The binder covers a patch of the phage XkdN-like protein from Veillonella where an exposed β-strand runs beside two helices. The strand offers backbone groups for hydrogen bonding, hydrophobic side chains lie between it and one of the helices, and charged residues line the rim.

The target sequence is: MSISINELIAKREEINARKAQKLTIETSIGEVVAKKPTASIMAEALGLESNNDQYVVYNCIIEPNLKDKELQQAYECVEPMDIVDKVFDVGEVKAVSTVLIESVGAGKKLNHAIIGEAKK

The binder is a nanobody of 125 residues, which starts as: DVQLVESGGGLVQPGGSLRLSCAASGRTLSKFATGWFRQAPGKAREFVVAISRLVKLQDAVSLEGRFTISRDNAKNTVYLQINSLRPEDTAVYYCASGMSTSVSSMAYPEDYEYWGQGTLVTVSS

All structures and binding effects described here are model predictions, and experiments might show something different. Residues are numbered sequentially along each chain, without an antibody numbering scheme.

At the start, the binder's CDR2 loop lies along the strand. Leu54 and Lys56 form backbone hydrogen bonds with target Glu26 and Thr24, respectively, while Val55 rests on target Val99, and Leu57 on target Gln21 and Leu23. Framework residue Ala60 touches target Ala17, and CDR3 reaches the helices through Val103 and Tyr108. Each mutant is built on the best design so far, called the parent sequence, and is compared with it.

The first mutant has arginine in place of Lys56 and isoleucine in place of Val103. Besides its backbone bond, the lysine forms a salt bridge with target Glu31, and the valine lies against target Leu23 and Ser103. This pair comes out behind in the prediction and is dropped. The mutant cannot be placed reliably on the target, so there are no contacts to explain why two conservative mutations cost something.

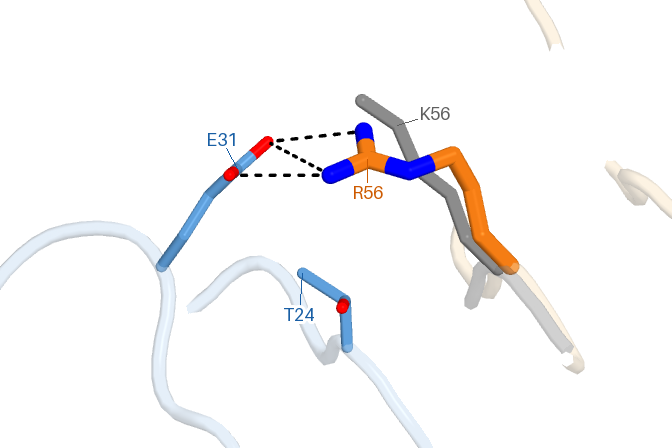
Arginine in place of Lys56 is shown near target Thr24 and Glu31, with the old side chain gray, the new one orange and target residues blue. Only one of the repeated predictions is pictured each time, with dashes for its possible hydrogen bonds; a bond that most other predictions lack is treated as absent in the text.

Arginine in place of Lys56 returns, now with lysine in place of Leu54, alanine in place of Ser105 and serine in place of Ala107. Leu54 holds target Glu26 through its backbone, Ser105 has no lasting contact, and Ala107 grazes target Gln21. The mutant comes out far ahead in the prediction and becomes the parent sequence. Lys54 now also lies against target Glu26, Arg56 keeps the lysine's bonds while adding packing on target Thr24, and Ser107 gains a backbone hydrogen bond to target Arg18. Ala105 makes no steady contact. Positive side chains plausibly suit the two target glutamates, although the credit cannot be divided among four mutations.

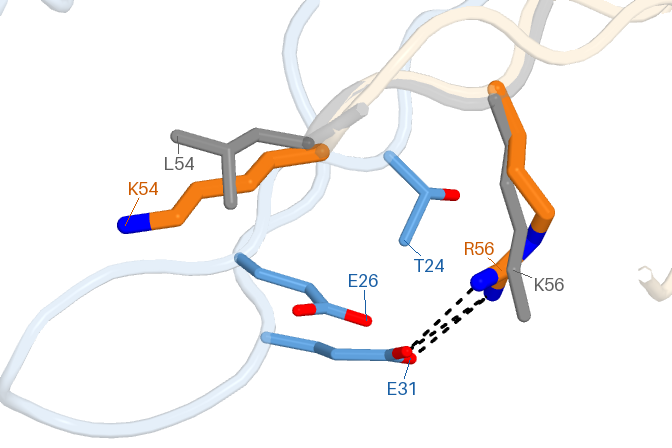
Arginine in place of Lys56 and lysine in place of Leu54 appear with target Thr24, Glu26 and Glu31.

The next mutant carries histidine in place of Lys54, leucine in place of Val55, isoleucine in place of Arg56 and phenylalanine in place of Ser102. Between the two basic residues on the strand, Val55 nestles against target Leu23, Ile25 and Val99, while Ser102 only brushes target Glu102. In the prediction this combination falls far behind. No dependable binding position emerges, perhaps because two positive charges disappear while a larger residue crowds the hydrophobic patch.

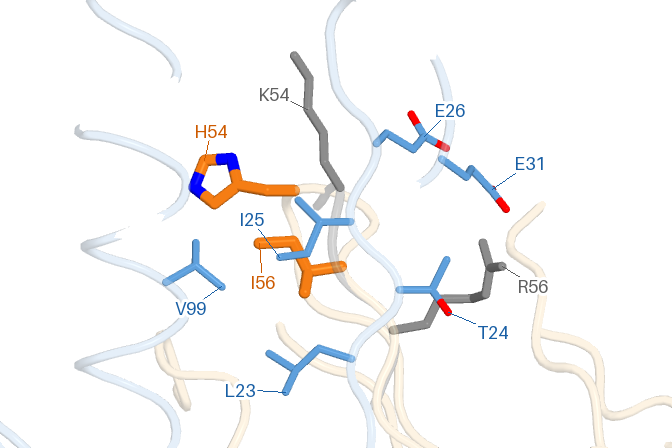
Histidine in place of Lys54 and isoleucine in place of Arg56 are overlaid on the parent's pose beside target Thr24, Glu26 and Glu31.

Now consider serine in place of Val55, alanine in place of Val103, threonine in place of Ser104 and isoleucine in place of Ser107. Val55 covers the hydrophobic patch, Val103 meets target Ser103, Ser104 skims target Glu102, Gly105 and Lys108, and Ser107 bonds to target Arg18. The prediction puts the mutant far behind. Its placement is uncertain, but shrinking both valines would remove nonpolar surface, which may account for part of the loss.

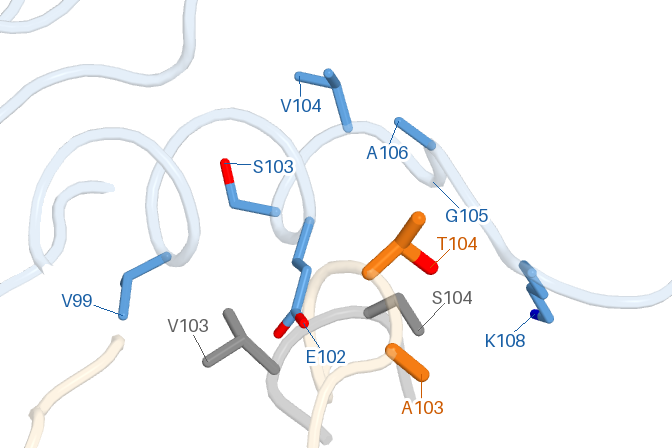
Alanine in place of Val103 and threonine in place of Ser104 are laid onto the parent's pose near target Glu102, Ser103, Gly105 and Lys108.

Glycine in place of Arg53 changes a CDR2 residue that has no persistent contact with the target. This single mutation comes out ahead in the prediction and joins the parent sequence. The glycine makes no steady contact either, so the benefit appears indirect. Glycine allows backbone angles that other residues disfavor, and it may help the neighboring segment settle along the target strand.

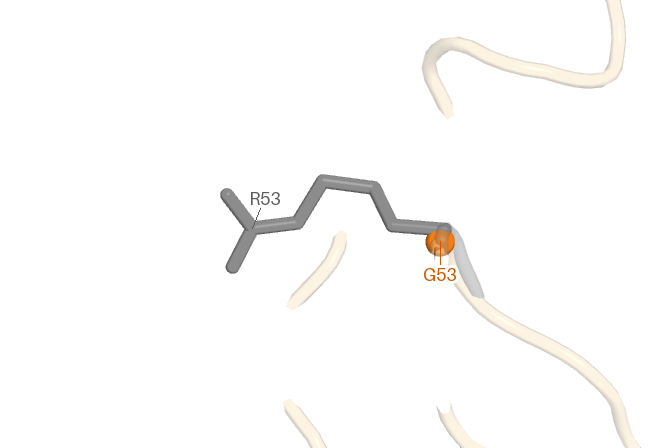
Glycine in place of Arg53 is shown with no target residue near enough to draw.

Isoleucine in place of Val103 is then tried alone, at the contact with target Ser103. It comes out about level in the prediction, and the parent sequence keeps valine. Isoleucine touches the same serine, suggesting that there is room for an extra carbon in this background but little to gain from it.

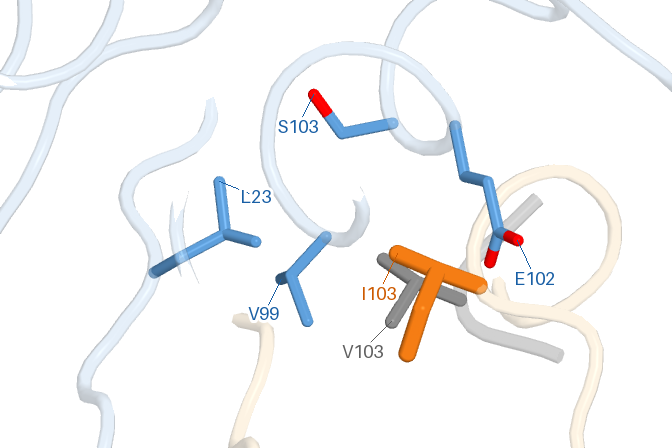
Isoleucine in place of Val103 appears among target Leu23, Val99, Glu102 and Ser103.

Asparagine in place of Gln58 shortens a residue whose backbone pairs with that of target Lys22. The prediction is essentially unchanged, and glutamine stays. The hydrogen bond survives, as is reasonable for an interaction that uses no side-chain atoms.

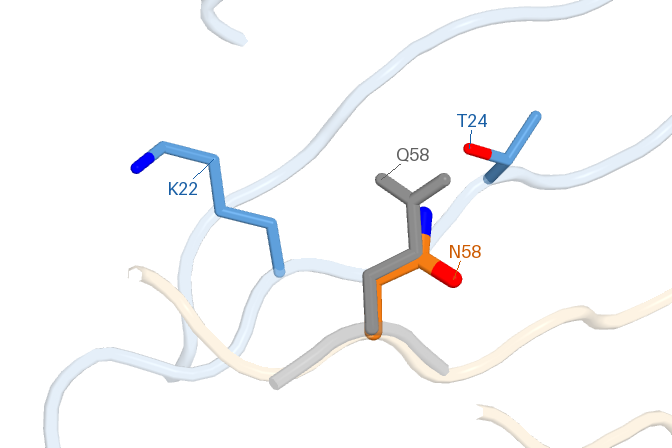
Asparagine in place of Gln58 is drawn beside target Lys22 and Thr24.

In CDR3, one mutant combines aspartate in place of Ser102, glutamate in place of Ser104, leucine in place of Ser107 and asparagine in place of Tyr108. The first two serines lightly touch target Glu102. Ser107 by now hydrogen-bonds to both target Arg18 and Gln21, and Tyr108 leans on that arginine. These mutations leave the design far behind in the prediction, without a convincing pose. Possible causes are repulsion from target Glu102 and the removal of a hydroxyl and a ring beside target Arg18.

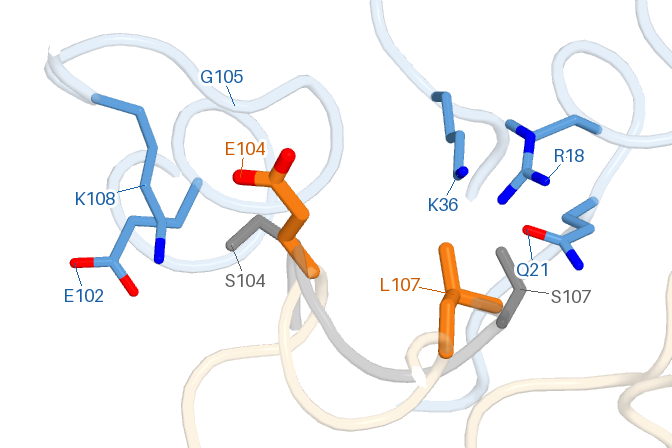
Leucine in place of Ser107 and glutamate in place of Ser104 are shown with target Arg18, Gln21, Glu102 and Lys108.

Tyrosine in place of Asp59 is paired with aspartate in place of Ser107. Asp59 has only glancing contact with target Ala17 and Gln21, whereas Ser107 bonds to target Arg18 and Gln21. The pair comes out far behind in the prediction. Yet the contacts look attractive: Tyr59 packs against target Ala17 and Gln21, Ala60 meets target Lys22, and Asp107 forms a salt bridge with target Arg18 while still bonding to target Gln21. Losing the backbone hydrogen bond at binder position 107 may matter, but the contacts do not explain so large a drop.

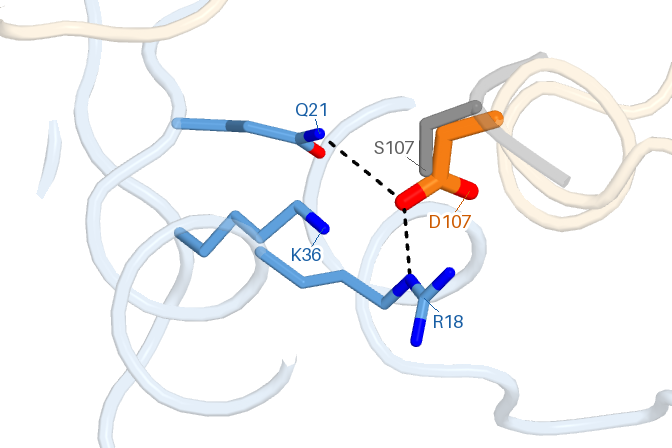
Aspartate in place of Ser107 appears with target Arg18, Gln21 and Lys36.

Another mutant puts tyrosine in place of Val55, lysine in place of Arg56, phenylalanine in place of Leu57 and valine in place of Ser107. Val55 and Leu57 share target Leu23, Arg56 bridges to target Glu31, and Ser107 holds target Arg18 and Gln21. It lands far behind the parent sequence in the prediction. No trustworthy complex is available to inspect, though two aromatic rings might be too bulky to let the backbones pair.

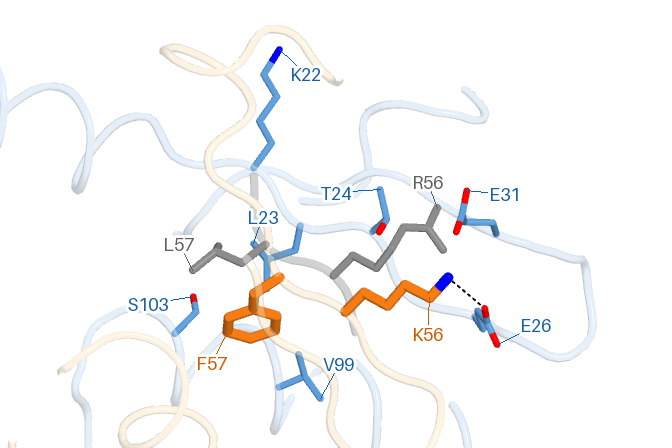
Phenylalanine in place of Leu57 and lysine in place of Arg56 are drawn near target Leu23, Thr24, Glu31 and Ser103.

Glutamate in place of Arg56 reverses the charge of the residue that lies on target Thr24 and pairs with target Glu31. The prediction places this mutant far behind. The backbone bond persists, but Glu56 now sits close to target Glu31, making repulsion the likely cause. Farther away, Val103 gains contact with target Leu23, and binder Asp111 loses a salt bridge with target Lys108.

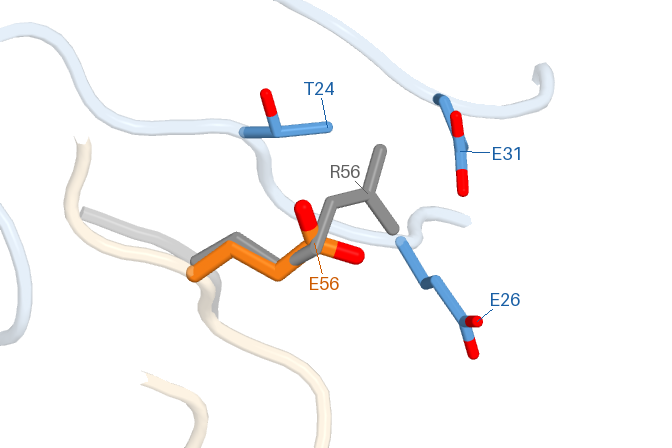
Glutamate in place of Arg56 is shown with target Thr24, Glu26 and Glu31.

Take next serine in place of Val55, histidine in place of Arg56, tyrosine in place of Asp59 and lysine in place of Ser104. The valine and arginine supply hydrophobic packing and the bridge to target Glu31, while the other two scarcely reach the target. This set comes out far behind in the prediction. Its binding position is unresolved, plausibly because a small polar serine and a mostly neutral histidine cannot do the jobs of the residues they replace.

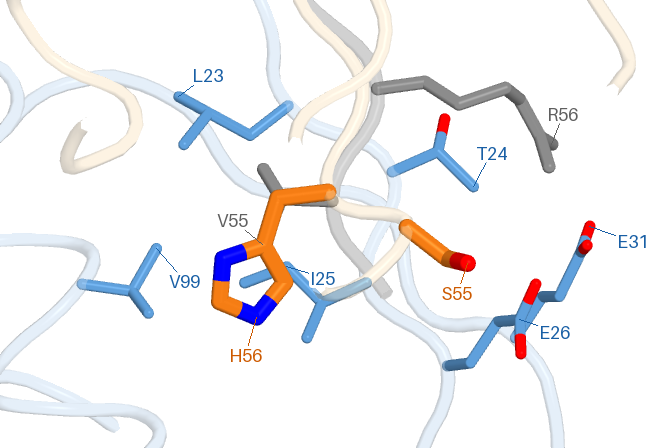
Histidine in place of Arg56 and serine in place of Val55 are superimposed on the parent's pose near target Leu23, Ile25, Glu31 and Val99.

Phenylalanine in place of Leu57 comes with arginine in place of Ser102, isoleucine in place of Ser104 and phenylalanine in place of Tyr108. Leu57 rests on target Gln21 and Leu23, the serines make only faint contact, and Tyr108 lies against target Arg18. In the prediction the mutant comes out behind. Both phenylalanines keep the earlier packing, Phe57 also reaches target Ser103, Arg102 forms a salt bridge with target Glu102, and Ile104 meets target Lys108. These contacts leave the loss unexplained, a reminder that touching more of the target need not improve a design.

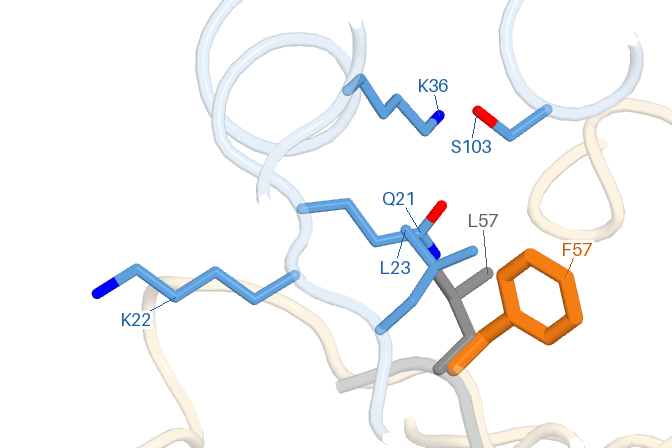
Phenylalanine in place of Leu57 appears beside target Gln21, Leu23 and Ser103.

Methionine in place of Arg56 puts a long, uncharged side chain at the contact with target Thr24 and Glu31. It comes out behind in the prediction, though by less than glutamate does. Methionine preserves both the backbone bond and the packing on target Thr24, but it cannot form the salt bridge. The order of arginine, then methionine, then glutamate suggests that charge itself matters here.

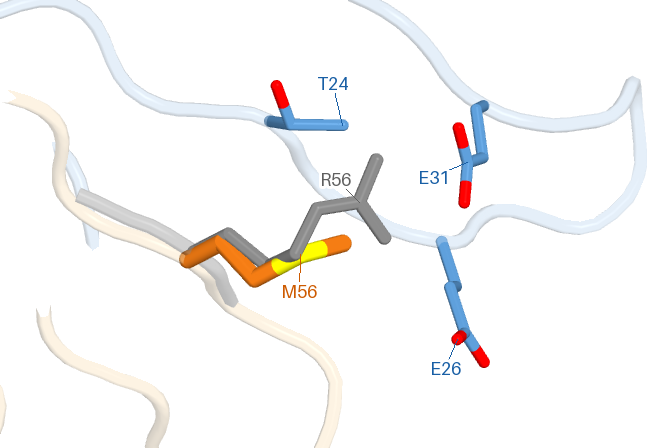
Methionine in place of Arg56 is drawn with target Thr24, Glu26 and Glu31.

Glycine in place of Val103 and phenylalanine in place of Tyr108 alter the residues resting on target Ser103 and Arg18, respectively. Together they fall behind in the prediction. Phe108 still covers the arginine, but Gly103 merely grazes target Glu102. The backbone bond from Ser107 to target Arg18 and the bridge from Asp111 to target Lys108 both vanish. A more flexible CDR3 could explain this, although the missing tyrosine hydroxyl may also contribute.

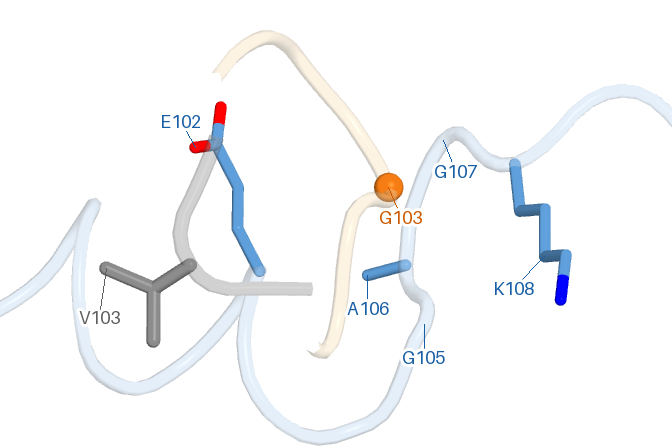
Glycine in place of Val103 is shown near target Glu102, Gly105 and Lys108, with the parent laid onto the mutant's pose.

Back in CDR2, histidine in place of Val55 accompanies glutamate in place of Gln58. The valine sits on target Leu23, Ile25 and Val99, and the glutamine pairs with the backbone of target Lys22. The prediction leaves this mutant far behind, with no well-defined pose. A polar ring probably fits the hydrophobic patch poorly, though an effect of the new charge cannot be excluded.

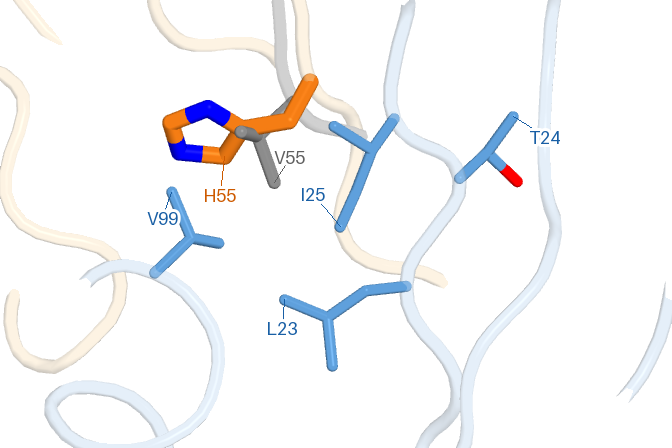
Histidine in place of Val55 appears among target Leu23, Thr24, Ile25 and Val99.

Aspartate in place of the binder's Lys31 is combined with serine in place of Gln58. The lysine, in CDR1, has no stable target contact, and the glutamine makes the backbone bond to target Lys22. This mutant comes out ahead in the prediction, and both mutations are kept. Ser58 preserves that bond and Asp31 gains no steady partner, so the contacts reveal neither the reason nor which mutation is responsible.

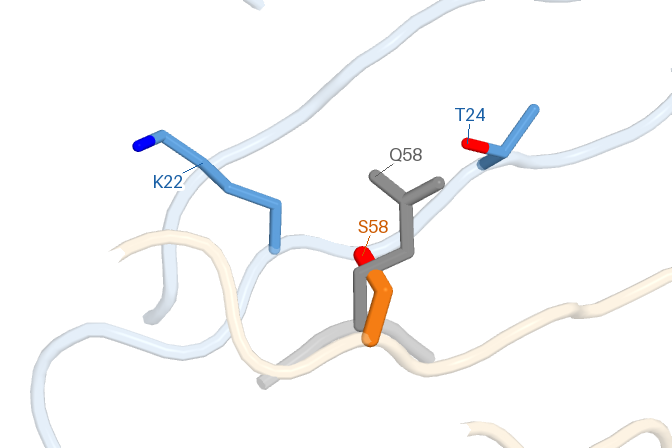
Serine in place of Gln58 is shown next to target Lys22 and Thr24.

That mutant is the best design overall, far ahead of the start in the prediction and with a confidently modelled interface. It carries Asp31, Gly53, Lys54, Arg56, Ser58, Ala105 and Ser107 as its changes, and its sequence is: DVQLVESGGGLVQPGGSLRLSCAASGRTLSDFATGWFRQAPGKAREFVVAISGKVRLSDAVSLEGRFTISRDNAKNTVYLQINSLRPEDTAVYYCASGMSTSVSAMSYPEDYEYWGQGTLVTVSS

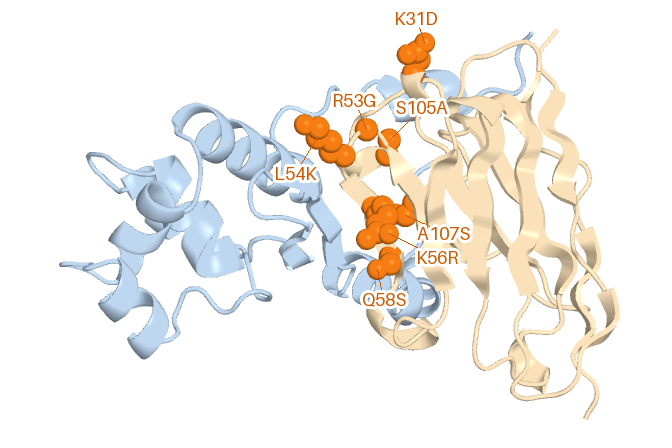
The whole final complex shows the target in pale blue and the binder in pale orange, with side chains that differ from the start as orange spheres.

Against this target, the predictions favor a CDR2 that pairs with the exposed strand, through the backbones of binder positions 54, 56 and 58 and target Glu26, Thr24 and Lys22. The clearest side-chain preference is for positive arginine at 56, facing target Glu31. Lysine at 54 and serine at 58 belong to favored combinations, while glycine at 53 helps on its own. Aliphatic Val55 and Leu57 supply the packing. Every mutant that changes either falls behind, though always with other mutations present.

In CDR3, the predictions favor valine or isoleucine at 103 against target Ser103, a small hydrogen-bonding serine at 107 beside target Arg18 and Gln21, and tyrosine at 108 on that arginine, with the last two inferred only from combined mutations. They argue against removing or reversing the charge at 56 and, less directly, against polar or bulky residues at 55, an aromatic ring at 57, very small residues at 103, and hydrophobic or acidic residues at 107.